# Designing an antibody Fv against a cupin

The target was a cupin from the Terrabacteria group: MYVIGWISQVSTGRCSMGPPVADRPFVITPKAAPTEDYSEDGTGAVVKHDLIARQVAPPNFAMRLFDIAPGEHTPYHQHPWEHEVFIVEGSGELRTIDTPQPFSTGEAVYVPPNTMHQFRNTGRNRLKFICVIPNSGDC

The starting Fv, numbered sequentially along each chain: VH: QVQLQQSRAELARPGASVKMSCKASGYTFTGALIQWVKQRPGQALEWIGYINLQNGITKNNQKFKDKATLTADKSSSTAYMQLSSLTSDDSAVYYCARMHGRRHYWGQGTTLTVSS VL: DIVLTQSPAILSVTPGDSVSLSCRASQSVRDYLHWYQQRSHESPRLLITYASHSISGIPSRFSGNGSGTDFTLNINSVETEDFGMYFCQQEFAGHGTFGGGTKLEIK

Predicted structure:
Amino acid sequence: MYVIGWISQVSTGRCSMGPPVADRPFVITPKAAPTEDYSEDGTGAVVKHDLIARQVAPPNFAMRLFDIAPGEHTPYHQHPWEHEVFIVEGSGELRTIDTPQPFSTGEAVYVPPNTMHQFRNTGRNRLKFICVIPNSGDC
Amino acid sequence: QVQLQQSRAELARPGASVKMSCKASGYTFTGALIQWVKQRPGQALEWIGYINLQNGITKNNQKFKDKATLTADKSSSTAYMQLSSLTSDDSAVYYCARMHGRRHYWGQGTTLTVSS
Amino acid sequence: DIVLTQSPAILSVTPGDSVSLSCRASQSVRDYLHWYQQRSHESPRLLITYASHSISGIPSRFSGNGSGTDFTLNINSVETEDFGMYFCQQEFAGHGTFGGGTKLEIK
């Protein structure tokens, strides 16, 4: 039983960890998770839910849910970590330097490290996908 | 509010070099690119290249590979472009831009005049 | 490299006219085509992204259509503030390239 255990909070890199999290299983909904609205006008056009991320202090990976309005998209960028993505709902395209690749509900998308990418919602409904990254990308 | 502030107009002699800057401010996504664009008077826009402010990775249009050198200072969120071996063809307005799909932000431009 | 050809080079119109500006790509760019406006002495301004998607703050008289190789920017009932240069840009695979532009001028 780890309820009374003390976990020293030690920063081992550029990303600080939050308070220690209990080591028991739990279930969380997107509404209960920390939420960030990336819309420039506050409309909820691009929303990220930090489902299992730095607020929980998972040991290896962060899981986020993205929720993107029709015609909207994530930034076109690159970074030193990968994305592993599962499309929960909707359809769109993965924009890269190469030919864009379509995706739809039930498909997986992989983005290697240092690869230019953007997730576009090319459908008529909201696009929702689970995005898993290593903790080094969750700062 | 995302803003791109470019350095002042430059006057240079043929054969010289100049270095201009583009300072980014406001909210941004990690890894956003700064793109550079050339426009001679009355002419079309020409893409020069981009630089990632986070990691310094660049890509240049082959046409400009020996003309333009792109660098960045992450701590000040500033992109730089150095133009070398200047000729009159380099006289133009140079823009920096952040093109995030539906959100495009442009600097005010830096005018370079190369005259003997 | 993908070449974008804009036509006409110059379009002379009277305020109130409706016009269409053409952009043709040398190979398919699917919907990765954007339209910009540039008034005299100003930075470019994005009007339409991904061929037909509107931009917040851009008047509804601007619309775009097309896919693949043939694209059109429509301006319904031109206003005096609309005179200037119009550029298309593609961002399908690789770096972006721009068309040569169409100058919209008062007749």

All structures and binding effects described here were predicted by computation, not measured in a laboratory.

## Round 1

Heavy-chain G31R + G101L with light-chain R30Q + D31N ranked worse than the starting design, which remained the current lead. In CDR-L1, Arg30 and Asp31 had formed salt bridges with target Glu93 and Arg120, whereas the heavy-chain glycines, in CDR-H1 and CDR-H3, had only grazed the target. The variant could not be placed reliably. Neutral amides cannot form salt bridges, a plausible cost, though no substitution was tested alone.

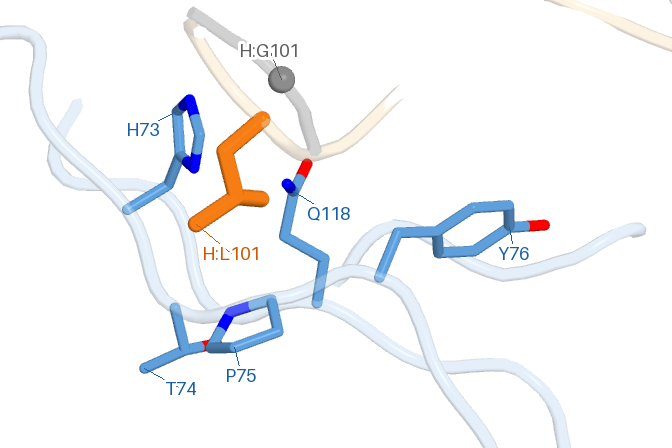
Heavy-chain G101L near target His73, Pro75 and Tyr76, with the variant laid onto the earlier pose (old side chain gray, new orange, target blue). Each close-up shows one of several predicted models, with close polar atoms joined by dashes; only those that persist from model to model count as bonds in the text.

## Round 2

Heavy-chain G31R + light-chain R30K gave a large predicted gain and became the current lead. Where glycine had offered no side chain, heavy-chain Arg31 formed a salt bridge with target Glu36 and lay against Tyr38 and Pro75. Light-chain Lys30 kept the bridge to target Glu93 but gave up a hydrogen bond to the Pro100 backbone.

The Fv also repositioned, gaining heavy-chain contacts with target Glu40, Asp41 and Gln78, while light-chain Tyr50 lost its hydrogen bonds to target Arg95 and Gln118. Adding one charge pair while preserving another probably helped.

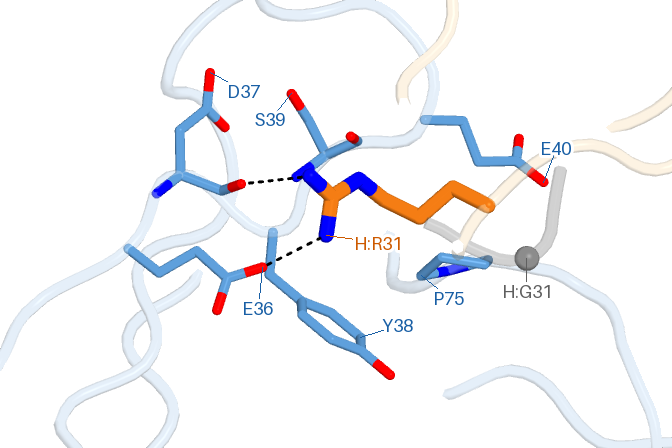
Heavy-chain G31R near target Glu36, Tyr38 and Pro75, with the old binder laid onto the new pose.

## Round 3

Light-chain Y32L + G94P ranked far worse and was dropped. Tyr32 in CDR-L1 had hydrogen-bonded to target Glu93 and Arg120 while resting against Arg95 and Pro100. Gly94 in CDR-L3 had paired backbone to backbone with target Ile97. No dependable complex emerged. Leucine lacks the ring and hydroxyl, and proline constrains the backbone, so either could have been responsible.

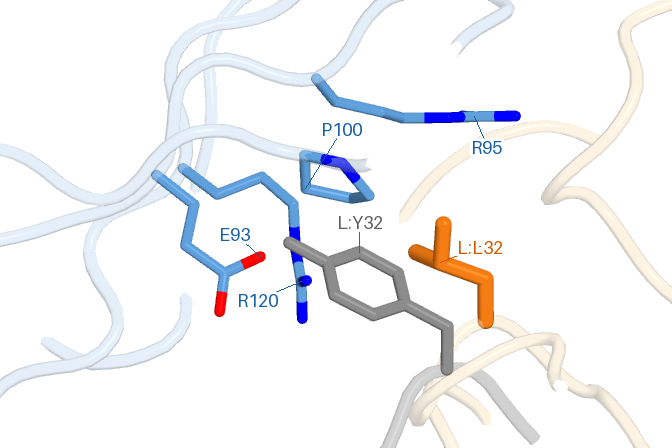
Light-chain Y32L beside target Glu93, Arg95, Pro100 and Arg120.

## Round 4

Heavy-chain Y105R + light-chain Y50K was predicted to bind much more weakly, and the lead stood. Heavy-chain Tyr105 in CDR-H3 had hydrogen-bonded to target Asp41, and light-chain Tyr50 in CDR-L2 had leaned on target Arg120. The variant's placement was uncertain. Both rings were gone, and lysine may have been repelled by that arginine.

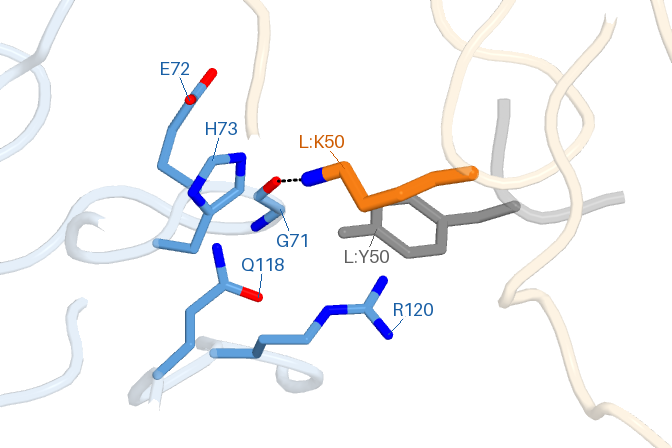
Light-chain Y50K near target His73, Gln118 and Arg120.

## Round 5

Light-chain D31Y + E91W underperformed badly in silico and was discarded. Asp31 and CDR-L3 Glu91 had formed salt bridges with target Arg120 and Arg95, respectively. With bulky aromatics in their place, no reliable binding arrangement was found, suggesting that these arginines favored acidic partners.

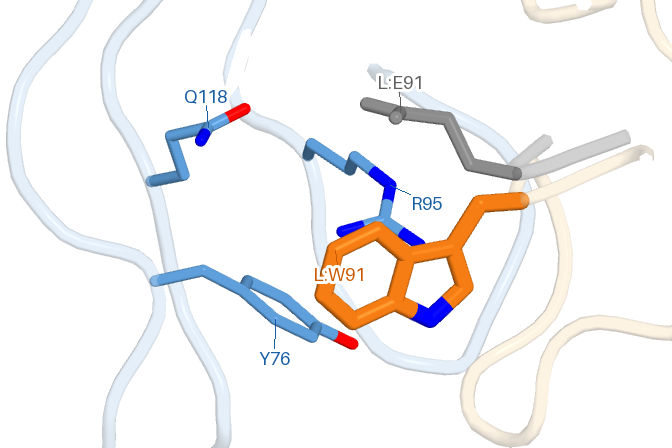
Light-chain E91W near target Tyr76, Arg95 and Gln118, with the variant laid onto the earlier pose.

## Round 6

Heavy-chain Y50R + R102S + Y105F with light-chain Y50W produced a large predicted loss, leaving the lead unchanged. Heavy-chain Tyr50 in CDR-H2 had engaged target Gln78 and Met116, and Arg102 in CDR-H3 had lain along target Gly71 to His73. Heavy-chain Phe105 lacked the hydroxyl to bond with target Asp41, while light-chain Trp50 brought a larger ring to the position facing target Arg120. The complex was too uncertain to apportion blame.

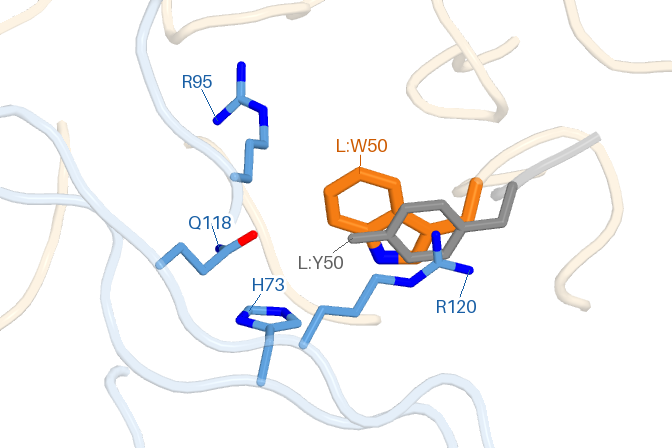
Light-chain Y50W near target His73, Arg95 and Arg120, with the variant laid onto the earlier pose.

## Round 7

Heavy-chain R31Y + Y50F ranked far worse and was set aside. The Fv moved, and Tyr31 settled along target Gln78 to Trp81, abandoning arginine's bridge to Glu36. Phe50 kept neither tyrosine's hydrogen bond to target Gln78 nor its contact with Met116. Light-chain Tyr50 regained its earlier hydrogen bonds, but these and the new aromatic packing apparently could not compensate.

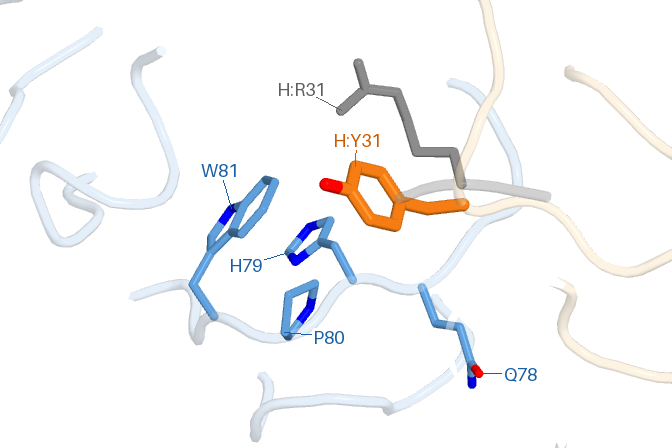
Heavy-chain R31Y beside target Gln78, His79, Pro80 and Trp81, with the old binder laid onto the new pose.

## Round 8

Heavy-chain N52W + light-chain Y32F was predicted to weaken binding greatly, so neither was kept. Heavy-chain Asn52 in CDR-H2 had only brushed target His77, and tryptophan may have been too large there. Light-chain Phe32 retained the ring but lacked the hydroxyl that could bond to target Glu93 and Arg120. No trustworthy complex was available to separate these explanations.

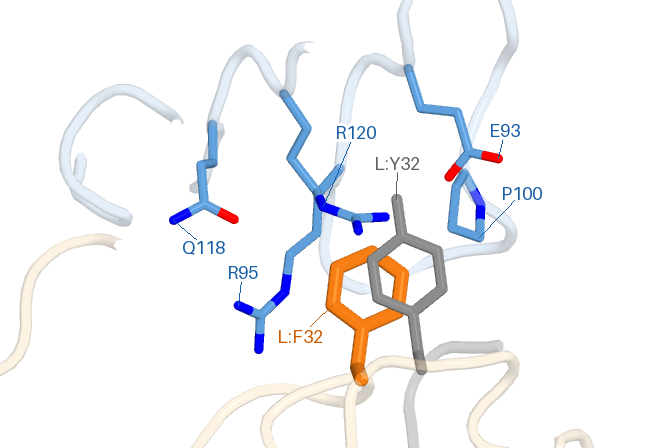
Light-chain Y32F beside target Glu93, Arg95, Pro100 and Arg120.

## Round 9

Heavy-chain L33I + N55R ranked about level with the current lead and did not replace it. In CDR-H1, Ile33 kept leucine's contact with target Tyr76, adding a backbone hydrogen bond there and packing against Met116. In CDR-H2, Arg55 traded asparagine's hydrogen bond to the target's Gln78 backbone for contact with Trp81. CDR-H3 contacts with target Asp41 and Thr43 also fell away, so gains and losses may have cancelled.

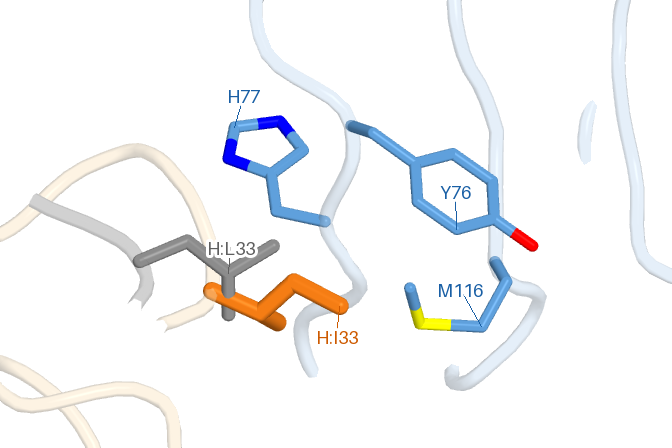
Heavy-chain L33I beside target Tyr76, His77 and Met116.

## Round 10

Heavy-chain H100Y + light-chain F92V outperformed the current lead in silico and took its place. In CDR-H3, His100 had rested against target Tyr76. Tyr100 kept that contact, reached Arg95 and made a backbone hydrogen bond to Gln118. In CDR-L3, the smaller Val92 still touched target Pro100 but no longer Thr99.

Elsewhere, heavy-chain Arg102 gained a hydrogen bond to the target's Pro70 backbone, while bonds to target Gln78 and Thr43 lapsed. Tyrosine's longer reach was a plausible benefit, though it was not isolated.

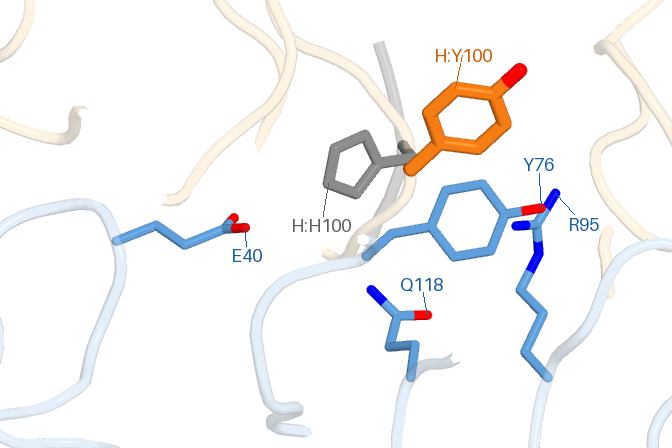
Heavy-chain H100Y among target Glu40, Tyr76, Arg95 and Gln118.

## Round 11

Light-chain Y50D + A93V was predicted to bind more weakly and was not adopted. Asp50 lost tyrosine's packing against target Arg120 and formed no salt bridge in return. In CDR-L3, Ala93 had nestled against target Asp98, whereas Val93 merely skimmed Ile97. Arg120 seemed to suit a ring at light-chain position 50 better than a short acid.

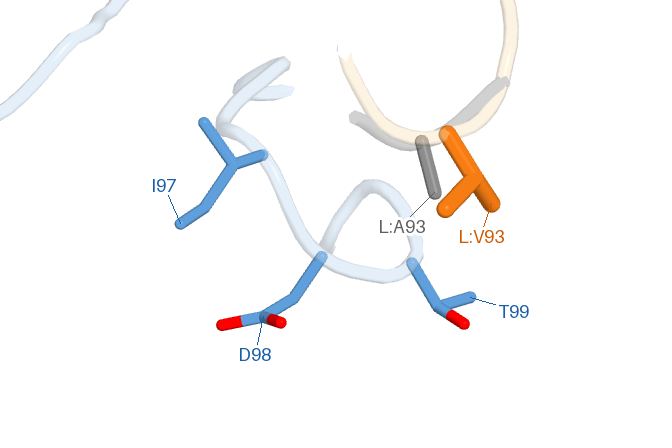
Light-chain A93V near target Ile97, Asp98 and Thr99.

## Round 12

Heavy-chain Y27N + F29Y + R103H with light-chain Y50R ranked far below the lead, which stayed. In CDR-H1, Tyr27 had covered target Asp41 and Gly42, while Phe29 had no persistent partner. Arg103 in CDR-H3 had bridged target Asp41 and Glu72, a role poorly suited to the shorter, mostly neutral histidine. Light-chain Arg50 risked repulsion from target Arg120. These remained inferences, since the variant could not be positioned with confidence.

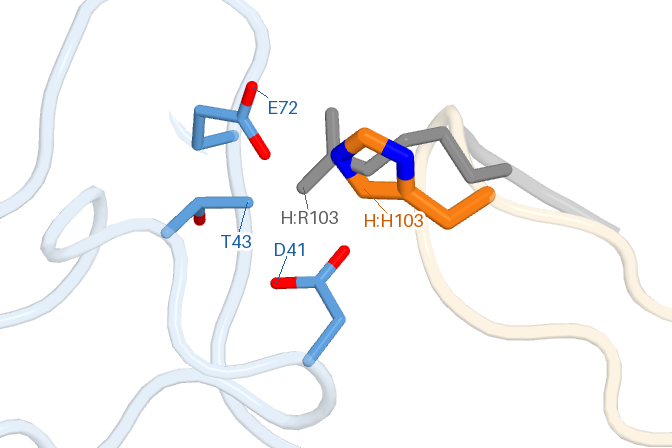
Heavy-chain R103H near target Asp41, Thr43 and Glu72, with the variant laid onto the earlier pose.

## Round 13

Heavy-chain L33I + Q54E with light-chain Y50F + E91D was predicted to strengthen binding and became the current lead. Light-chain Asp91 formed a salt bridge with target Arg95, where glutamate had by then held only a backbone hydrogen bond. Light-chain Phe50 still lay against target Arg120, so its hydroxyl appeared dispensable.

Heavy-chain Ile33 again added target Met116 to its Tyr76 contact, and heavy-chain Phe29 gained contacts with target Tyr38, Ser39 and Pro75. Position 54 in CDR-H2 had no lasting partner before or after. The restored bridge and broader packing may both have contributed.

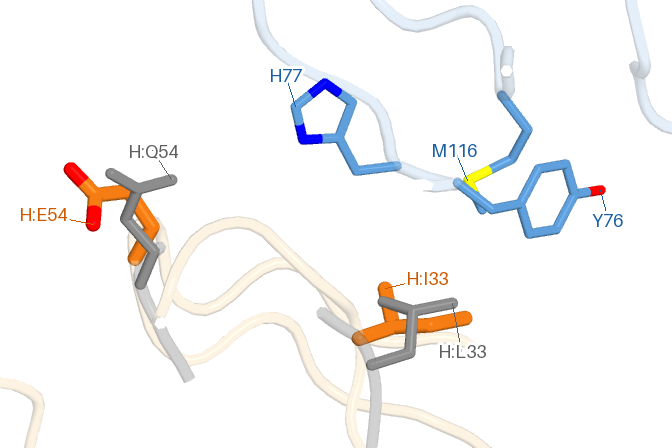
Heavy-chain L33I + Q54E, shown with target Tyr76, His77 and Met116.

## Round 14

Heavy-chain N55L + Y105R brought a predicted loss and was rejected. Leu55 touched target His79 but could not replace asparagine's hydrogen bond to the Gln78 backbone. Arg105 lost tyrosine's hold on target Asp41 despite their opposite charges, and heavy-chain Val2 and Tyr27 also left that residue. Tyr105 may have helped seat this target loop in a way that charge alone could not.

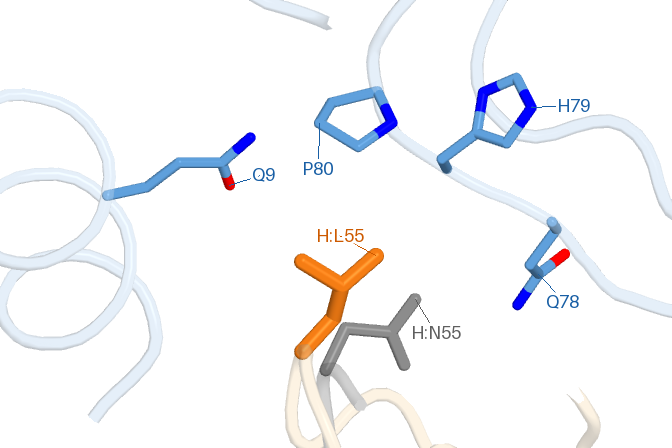
Heavy-chain N55L near target Gln78, His79 and Pro80.

## Round 15

Heavy-chain Y27R + R98V + Y100Q + G101L ranked worse and was not carried forward. Arg27 lost tyrosine's contacts with target Glu40 to Gly42, and Val98 in CDR-H3 gave up arginine's salt bridge and hydrogen bond to Glu40. Gln100 bonded to target Tyr76 but no longer reached Arg95 or Gln118, while Leu101 found Pro75. The Fv shifted and its Arg103 picked up target Glu40, but the looser hold on that acidic loop probably outweighed these additions.

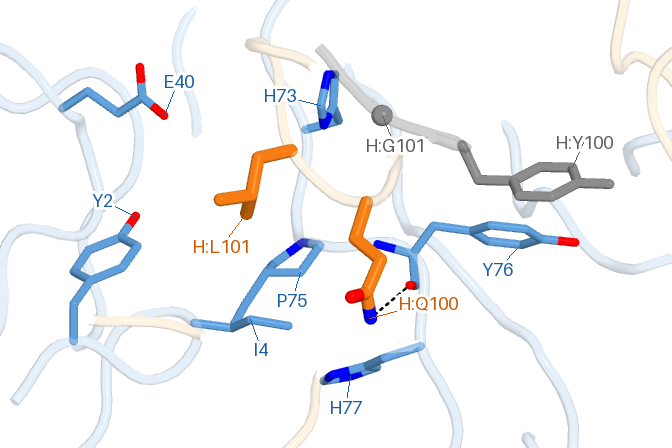
Heavy-chain Y100Q + G101L near target His73, Pro75 and Tyr76, with the old binder laid onto the new pose.

## Round 16

Heavy-chain F29K + R31E + A32R + Y100L underperformed by a wide margin in silico, and the lead held. Lys29 took over the bridge to target Glu36 but sacrificed phenylalanine's packing across Tyr38 to Glu40 and Pro75. Glu31 lost arginine's bonds to target Glu36, Tyr38 and His77. Arg32 gave up alanine's contact with target Glu40, and Leu100 fell short of Arg95. Relocating a salt bridge apparently could not make up for the lost fit around it.

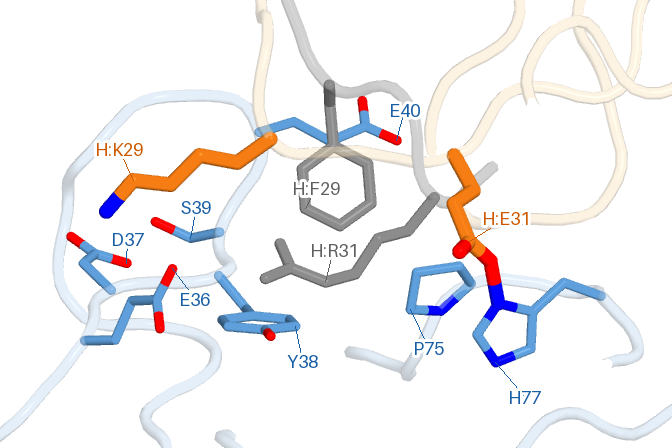
Heavy-chain F29K + R31E near target Glu36, Tyr38, Glu40 and Pro75.

## What this target wanted from a binder

The best design came from round 13 and ranked far better than the start, with a confidently predicted interface. It carried heavy-chain G31R + L33I + Q54E + H100Y and light-chain R30K + Y50F + E91D + F92V.

Its sequence: VH: QVQLQQSRAELARPGASVKMSCKASGYTFTRAIIQWVKQRPGQALEWIGYINLENGITKNNQKFKDKATLTADKSSSTAYMQLSSLTSDDSAVYYCARMYGRRHYWGQGTTLTVSS VL: DIVLTQSPAILSVTPGDSVSLSCRASQSVKDYLHWYQQRSHESPRLLITFASHSISGIPSRFSGNGSGTDFTLNINSVETEDFGMYFCQQDVAGHGTFGGGTKLEIK

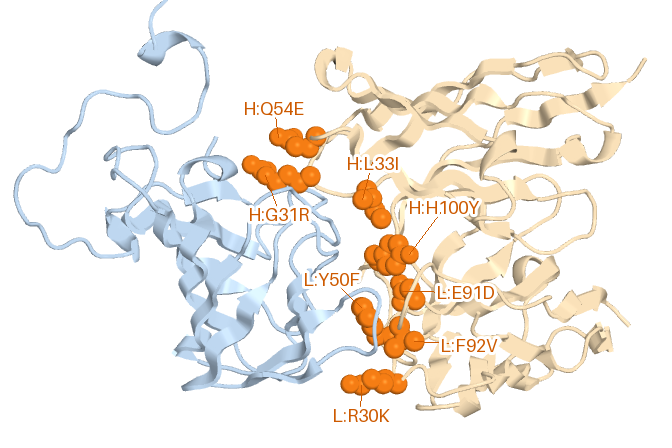
The final complex, with the target pale blue, the binder pale orange and side chains that differ from the start as orange spheres.

Although no substitution was tested alone, the predictions favored heavy-chain arginines at 31, 98 and 103, facing target Glu36, Glu40, Asp41 and Glu72. They favored aromatic Tyr27, Phe29 and Tyr105 around the target's acidic loop, Tyr100 spanning target Tyr76 and Arg95, hydrophobic Ile33 against target Met116, and hydrogen bonds from heavy-chain Tyr50 and Asn55 to target Gln78.

On the light chain, they favored a positive residue at 30 for target Glu93 and acids at 31 and 91 for target Arg120 and Arg95. Tyr32 fared best intact, position 50 with a six-membered ring against target Arg120, and positions 93 and 94 with small residues beside target Ile97 and Asp98.

The predictions argued against neutralizing established charge pairs, putting a charge at light-chain position 50, and trading well-seated rings for charged side chains, even when an opposite charge lay nearby.